# Reshaping a minibinder on a glycoside hydrolase family 13 domain

The target surface covered by this binder was made mostly of loops, offering aromatic rings, aliphatic side chains and exposed backbone groups. It belonged to a bacterial glycoside hydrolase family 13 N-terminal domain-containing protein, and the binder was a helical miniprotein of 67 residues.

Target sequence: MLEGRPYPLGATWDGRGVNFALFSAHATKVELCLFDHFSEKERERIELPEFTDEVWHGYLPDARPGTIYSYRVYGPYEPEQGHRFNPNKLVLDPYAKAIEGQLTWHPAVFGYVMESGDDTTFDTRDSAKYMPKARVIDPPSPGVATSRCARHSTSR

Starting binder: SAEELAEDFLRKHPLDDPDFRQAYQIAQSAYAIGGEPEFRRLLEGIGSGKLTLEDVRERAARILHNQ

Backbone model:
């Protein structure tokens, strides 16, 4: 994985490859997780190589629109101090432009052991099969829609 | 529970609008482990129209950032 850029946030296809940028100040490591299918465990995990201005980033030169991805974010688990990093849980990209699948309510989606009744516990079950994933898109060109004459009528 | 909050919300708010649906999914995923009070507040903001899709993205990002 190449270094990429810390902007824009989200996953951005540049016509050749995809830039990934995730805002996380207190993480110690971020893994990009790649999927063949949204309902399965990831096929590959790739460490994001760069951290700039609280943004983790990297570039995949061979990735294309349709790439299904999510993140695993490492860091301290100290719930009493607000730190709840749990790498057993997928983190959906907040700036995902398209989302595959739906969340299945299962105890494994929670960072803590839900059945214990204690939200300071650390759950080790993998959430991957229960979480929606992001999909990289090929967005329309910014100027194409504005070059079309709108359907002209008196009612619009 | 978070599941019950989601079920109640969807009964009141069909996911017909693509931006609304995406805002819901981002909120649900970001707060699935974060706790019921935060999830309730996001759903209330989405359902009332006080939070746009971009507002929800920013809030989810801040929760993950400050985690």
């Amino acid at each position: 994985m190449l270094e990429g850029r810390p902007y824009p946030l989200g996953a951005t296809w540049d016509g050749r490859g995809v830039n990934f940028a995730l805002f996380s100040a207190h993480a110690t490591k971020v893994e990009l997780c790649l999927f063949d299918h949204f309902s399965e465990k990831e096929r590959e995990r790739i460490e994001l190589p760069e951290f700039t201005d609280e943004v983790w980033h990297g570039y995949l030169p061979d990735a294309r629109p349709g790439t299904i991805y999510s993140y695993r974010v490492y860091g301290p688990y100290e719930p009493e101090q607000g730190h709840r990093f749990n790498p057993n849980k997928l983190v959906l990209d907040p700036y995902a432009k398209a989302i595959e699948g739906q969340l299945t309510w299962h105890p494994a989606v929670f960072g803590y052991v839900m059945e214990s009744g204690d939200d300071t516990t650390f759950d080790t079950r993998d959430s991957a099969k229960y979480m929606p994933k992001a999909r990289v898109i090929d967005p329309p060109s910014p100027g194409v829609a504005t070059s079309r004459c709108a359907r002209h009528s008196t009612s619009r | 529970s978070a599941e019950e909050l989601a079920e109640d919300f969807l009964r009141k708010h069909p996911l017909d609008d693509p931006d609304f649906r995406q805002a819901y999914q981002i909120a649900q995923s970001a707060y699935a482990i974060g706790g019921e009070p935060e999830f309730r507040r996001l759903l209330e903001g989405i359902g009332s129209g006080k939070l746009t899709l971009e507002d929800v993205r920013e809030r989810a990002a801040r929760i993950l950032h400050n985690q």

At the outset, binder helix 1 lay against target Trp105, helix 2 ran past target Leu92, Ile99 and Leu103, and helix 4 covered target Pro94 and reached Phe23. All structures and effects were computed, by comparing predicted interfaces, and none was measured. Each design was made from, and judged against, the best so far, called the parent sequence. Mutations always refer to the binder.

## Ala6His + Ser29Ala

The interface after Ala6His + Ser29Ala was predicted to be much less stable. His6 still touched target Trp105, and Ala29, lacking serine's hydroxyl, still touched target Leu92. However, binder Ala60 and Ala61 left target Pro94, suggesting that the disturbance spread to helix 4.

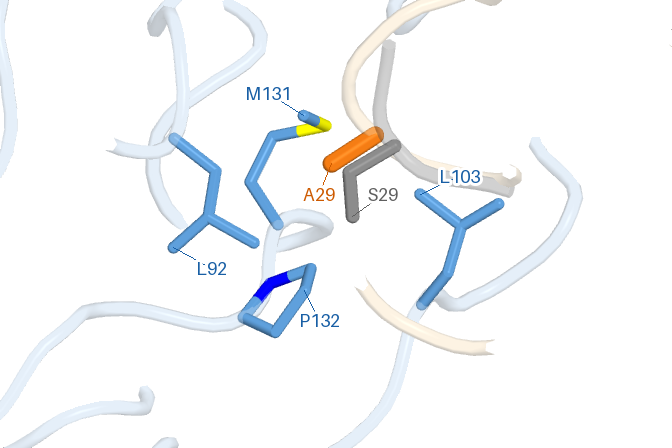
Ser29Ala near target Leu92 and Leu103, with the old side chain gray, the new one orange and target residues blue. The close-ups each come from a single predicted structure, whose polar contacts are dashed; the text goes by what most predictions agree on, which may be fewer bonds.

## Glu3Arg + Glu54Ile

According to the structural model, Glu3Arg + Glu54Ile sharply decreased binding. Arg3 reversed a charge in helix 1 but stayed against target Trp105, while Ile54 in helix 4 gave up only a marginal contact with target Tyr95. These small contact changes did not explain the drop.

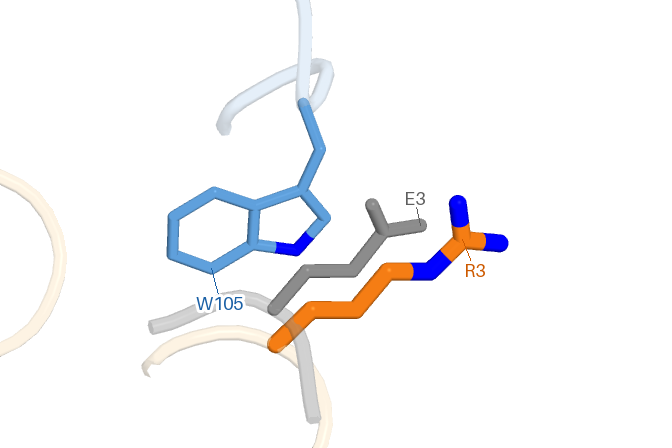
Glu3Arg beside target Trp105.

## Glu3Leu + Ser29Glu

Following Glu3Leu + Ser29Glu, the complex showed severely impaired predicted binding, and the binder could not be placed reliably. Forcing a charge against hydrophobic target Leu92 may have been costly, although replacing the glutamate beside target Trp105 could also have mattered.

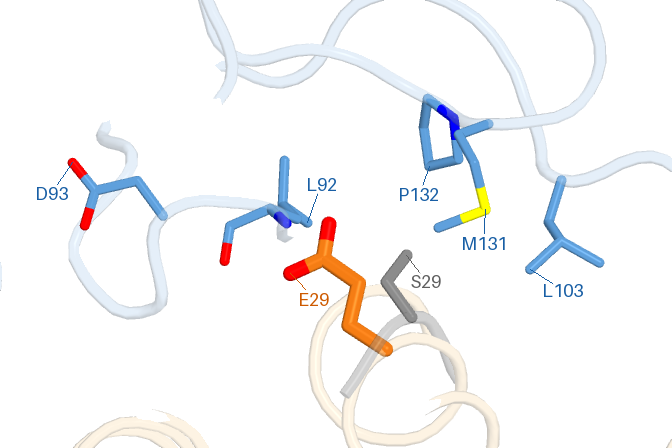
Ser29Glu, overlaid on the parent's pose, near target Leu92, Asp93 and Leu103.

## Ala6Glu + Ala32Val

The modelled interface after Ala6Glu + Ala32Val was about as stable as before. Glu6 added a hydrogen bond to target Trp105. In helix 2, where alanine had only grazed target Val109, the larger Val32 met both that residue and Trp105. The extra contacts brought no net gain, so the parent sequence stayed.

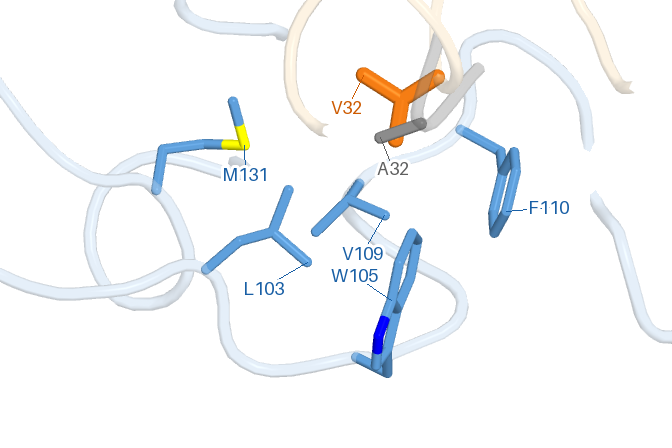
Ala32Val near target Trp105 and Val109.

## Asn66Ser + Gln67Trp

In the model, Asn66Ser + Gln67Trp left binding essentially unaffected, and the pair was not kept. Binder position 66 remained peripheral. The terminal Trp67 lost contact with target Arg84 but retained Phe85 and a hydrogen bond to His83. That bond used the binder's backbone, which may explain the tolerance for a different side chain.

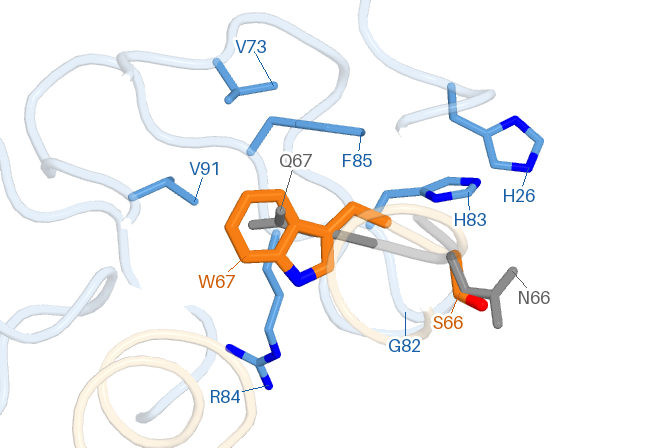
Asn66Ser and Gln67Trp near target His83, Arg84 and Phe85.

## Ala60Trp + His65Val

Following Ala60Trp + His65Val, predicted binding was greatly impaired. Trp60 kept target Pro94 and reached Val91. His65 had touched target Phe23 and Ala25 and hydrogen-bonded to target Glu54, whereas the short, nonpolar valine kept only Phe23. Either that loss or the bulk of tryptophan could have been responsible.

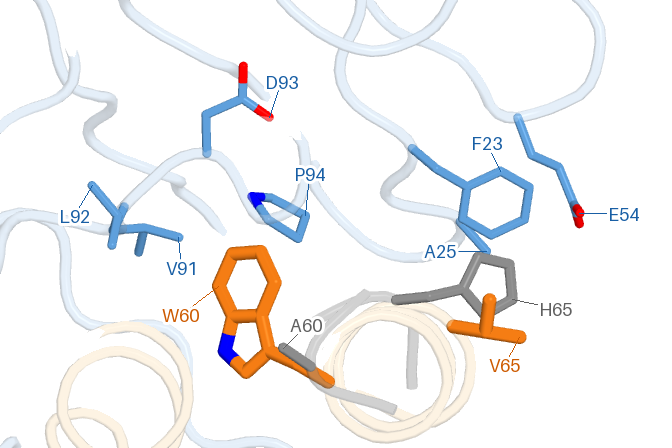
Ala60Trp and His65Val near target Phe23, Ala25, Glu54 and Pro94.

## Ala6Ser + Glu54Gln

The interface after Ala6Ser + Glu54Gln was predicted to be more stable, and this design became the parent sequence. Ser6 remained against target Trp105, and the now neutral binder position 54 still only brushed target Tyr95. Binder Gln67 gained a hydrogen bond to the backbone of target Arg84, while binder Arg57 lost one to that of target Pro94. The contacts offered no clear reason for the gain.

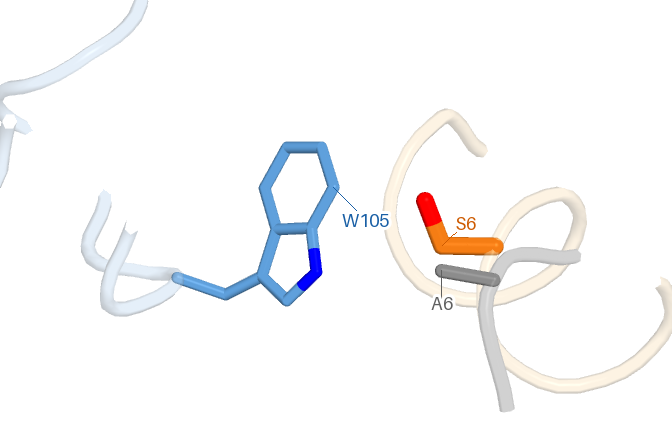
Ala6Ser beside target Trp105.

## Leu64Ala + Gln67Asn

According to the model, Leu64Ala + Gln67Asn decreased binding. Leu64 had nestled against target Leu22 and Val91, but alanine hardly reached the surface. Asn67 kept backbone hydrogen bonding to target His83 while losing Arg84 and Phe85, and binder His65 lost its bonds to target Ala25 and Glu54. Shortening both side chains probably loosened this end of the binder.

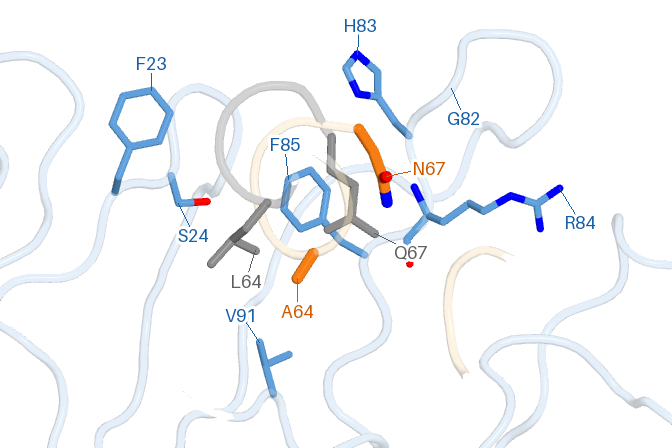
Leu64Ala and Gln67Asn near target His83, Phe85 and Val91.

## Arg57Glu + Ala60Leu

Following Arg57Glu + Ala60Leu, predicted binding was far weaker, with no dependable arrangement of the complex. Arg57 had lain along target Pro94 and Tyr95 and hydrogen-bonded to the backbone of Ala96. Glutamate cannot donate such a bond to a carbonyl, and Leu60 may also have crowded target Pro94.

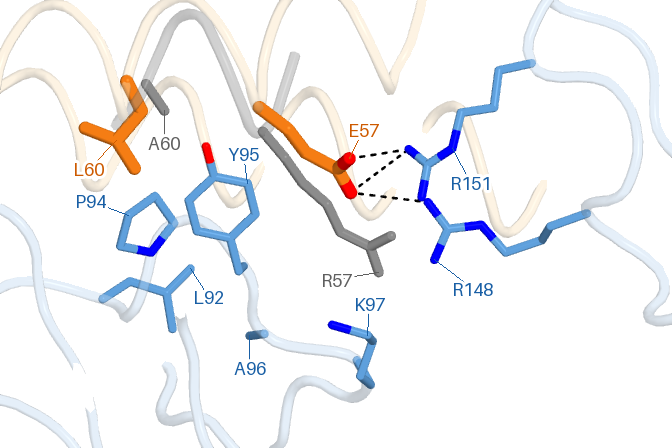
Arg57Glu and Ala60Leu near target Pro94, Tyr95 and Ala96.

## Ser29Val + Tyr31Phe

The computed interface after Ser29Val + Tyr31Phe was less stable. Val29 kept target Leu92 and added Met131 and Pro132. Phe31, also in helix 2, kept target Phe110 and gained Trp105, but lacked the hydroxyl for tyrosine's hydrogen bond to target Tyr112. Binder His65 also lost its bond to target Glu54. The added hydrophobic packing apparently did not compensate.

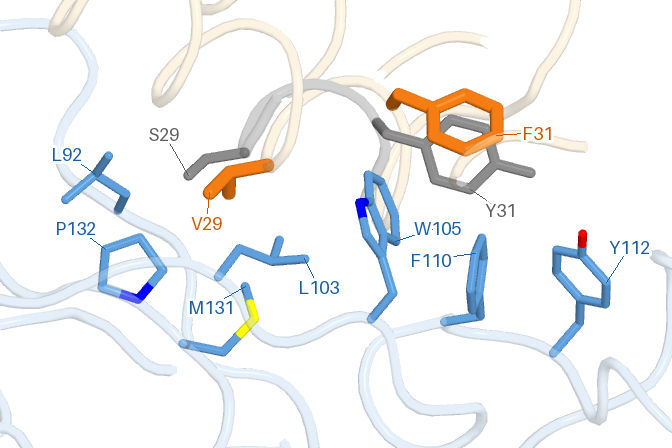
Ser29Val and Tyr31Phe near target Leu92, Phe110 and Tyr112.

## Glu3Gln + Tyr31Asp

The model indicated that Glu3Gln + Tyr31Asp greatly decreased binding, and it found no convincing placement. Gln3 removed a charge beside target Trp105, while Asp31 put one in place of the ring against target Phe110. The second change was chemically harsher, but their effects could not be separated.

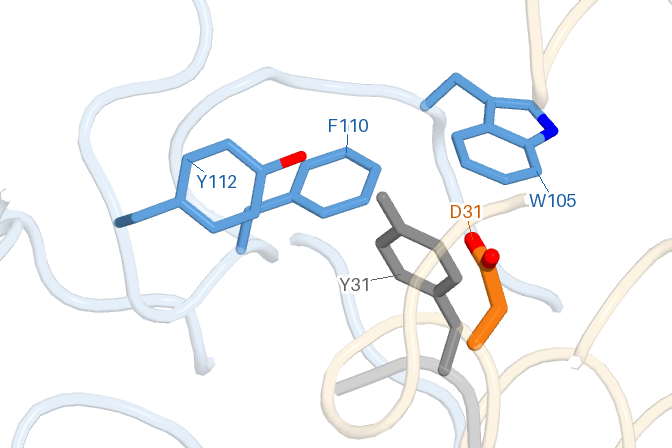
Tyr31Asp near target Trp105, Phe110 and Tyr112.

## Ala2His + Tyr31Phe

Following Ala2His + Tyr31Phe, the complex showed impaired predicted binding. His2 touched target Trp105 and Phe110, as alanine had, but Phe31 made no lasting contact. Both designs containing Phe31 had now fallen short, hinting that tyrosine's hydroxyl helped position the ring.

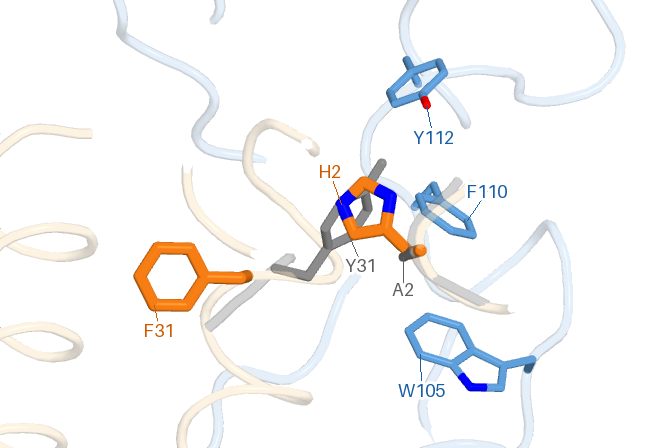
Ala2His and Tyr31Phe near target Trp105, Phe110 and Tyr112.

## Tyr31Leu + Leu64Lys

The interface after Tyr31Leu + Leu64Lys was predicted to be far less stable, and the binder's position became uncertain. Leu31 lacked the ring and hydroxyl that had engaged target Phe110 and Tyr112. Lys64 brought a charge toward hydrophobic target Leu22 and Val91, probably a poor match.

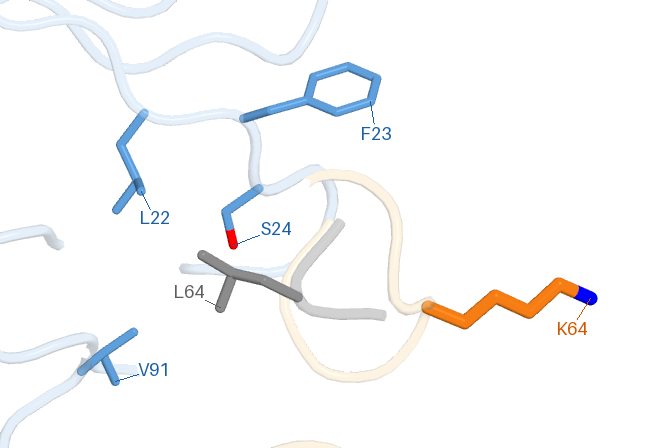
Leu64Lys, overlaid on the parent's pose, near target Leu22, Phe23 and Val91.

## Gln22Asn + Leu42Ile

According to the model, Gln22Asn + Leu42Ile increased binding, and both mutations joined the parent sequence. The shorter amide in helix 2 moved its hydrogen bond from the backbone of target Ala96 to that of Lys97, still touching Ile99. Binder Ile26 gained target Ile99 and binder Leu64 traded target Leu22 for Pro94, while binder Tyr31 left target Phe110. Position 42 in helix 3 had no persistent target contact before or after, though it could have helped indirectly.

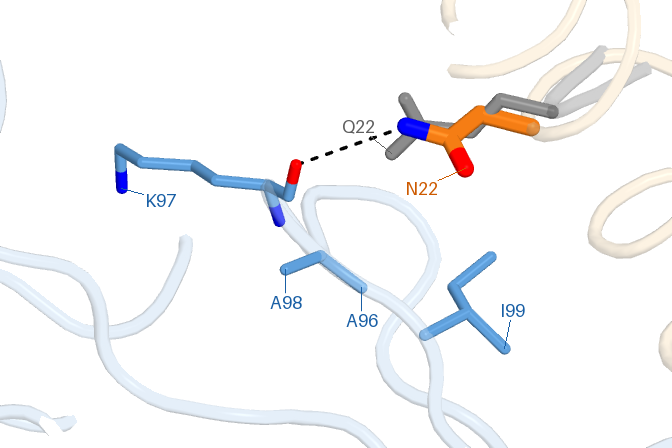
Gln22Asn near target Ala96, Lys97 and Ile99.

## Ser6Ile + Ile26Thr

Following Ser6Ile + Ile26Thr, modelled binding was markedly impaired. Ile6 added target Phe110 alongside Trp105, but binder Ala2 and Gln28 lost that tryptophan. The smaller, more polar Thr26 left target Pro94 and only skimmed Ile99, and binder Asn22 lost its hydrogen bond. Both patches seemed disturbed, despite new contacts elsewhere.

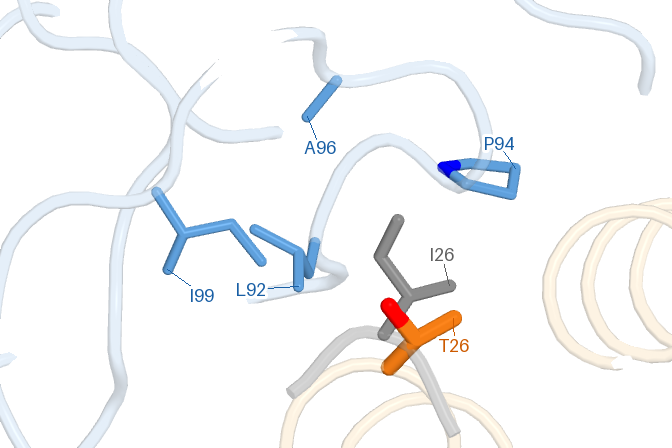
Ile26Thr near target Leu92, Pro94 and Ile99.

## Asn22Leu + Gln54Glu

The predicted interface after Asn22Leu + Gln54Glu was about as stable as before, so neither mutation was kept. Leu22 rested on target Lys97 and Ile99 without a hydrogen bond, and binder Glu54 remained marginal at target Tyr95. Binder Arg57 gained a bond to that tyrosine's backbone, while binder Ile26 lost target Ile99. Asparagine's hydrogen bond thus appeared replaceable.

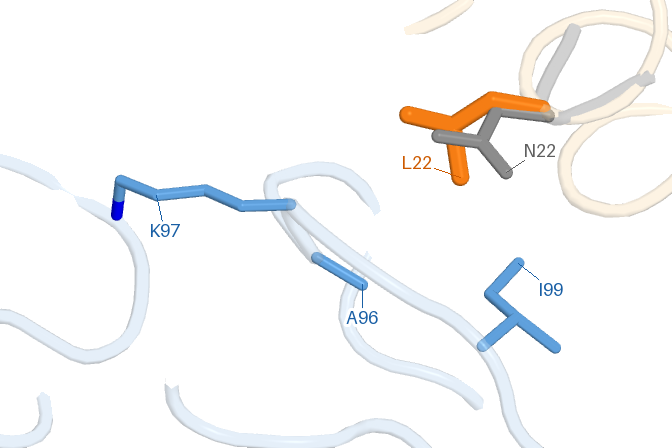
Asn22Leu near target Ala96, Lys97 and Ile99.

## The final design

The best design carried Ala6Ser + Gln22Asn + Leu42Ile + Glu54Gln. Its interface was modelled with confidence, and it was predicted to bind far better than the starting binder.

Final binder: SAEELSEDFLRKHPLDDPDFRNAYQIAQSAYAIGGEPEFRRILEGIGSGKLTLQDVRERAARILHNQ

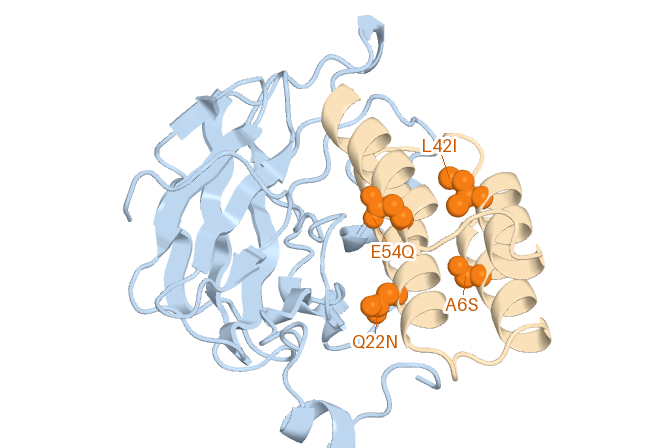
The final complex, with the target pale blue, the binder pale orange and side chains that differ from the start as orange spheres.

## What the target wants from a binder

Because mutations came in pairs, preferences at single positions remained inferences. Around target Pro94 and Val91, the predictions favored hydrophobic Ile26 and Leu64, a small Ala60, and Arg57 reaching the target backbone. Binder His65 covered target Phe23 and Ala25, and binder Gln25 hydrogen-bonded to the backbone of target Gly101.

Target Trp105 was held by binder Ala2, Glu3, Ser6 and Gln28. Every design replacing binder Glu3, Ser29 or Tyr31 fared worse, although Tyr31 was not among the final contacts. Binder position 22 accepted an amide or leucine, position 6 tolerated glutamate, and positions 66 and 67 allowed some variety.

The predictions argued against charges at binder positions 29, 31 and 64, charge reversal at 57, bulk at 60, histidine or isoleucine at 6, and smaller side chains at 26, 64 and 65. They favored modest substitutions that preserved the existing packing, since extra contacts alone did not ensure a better design.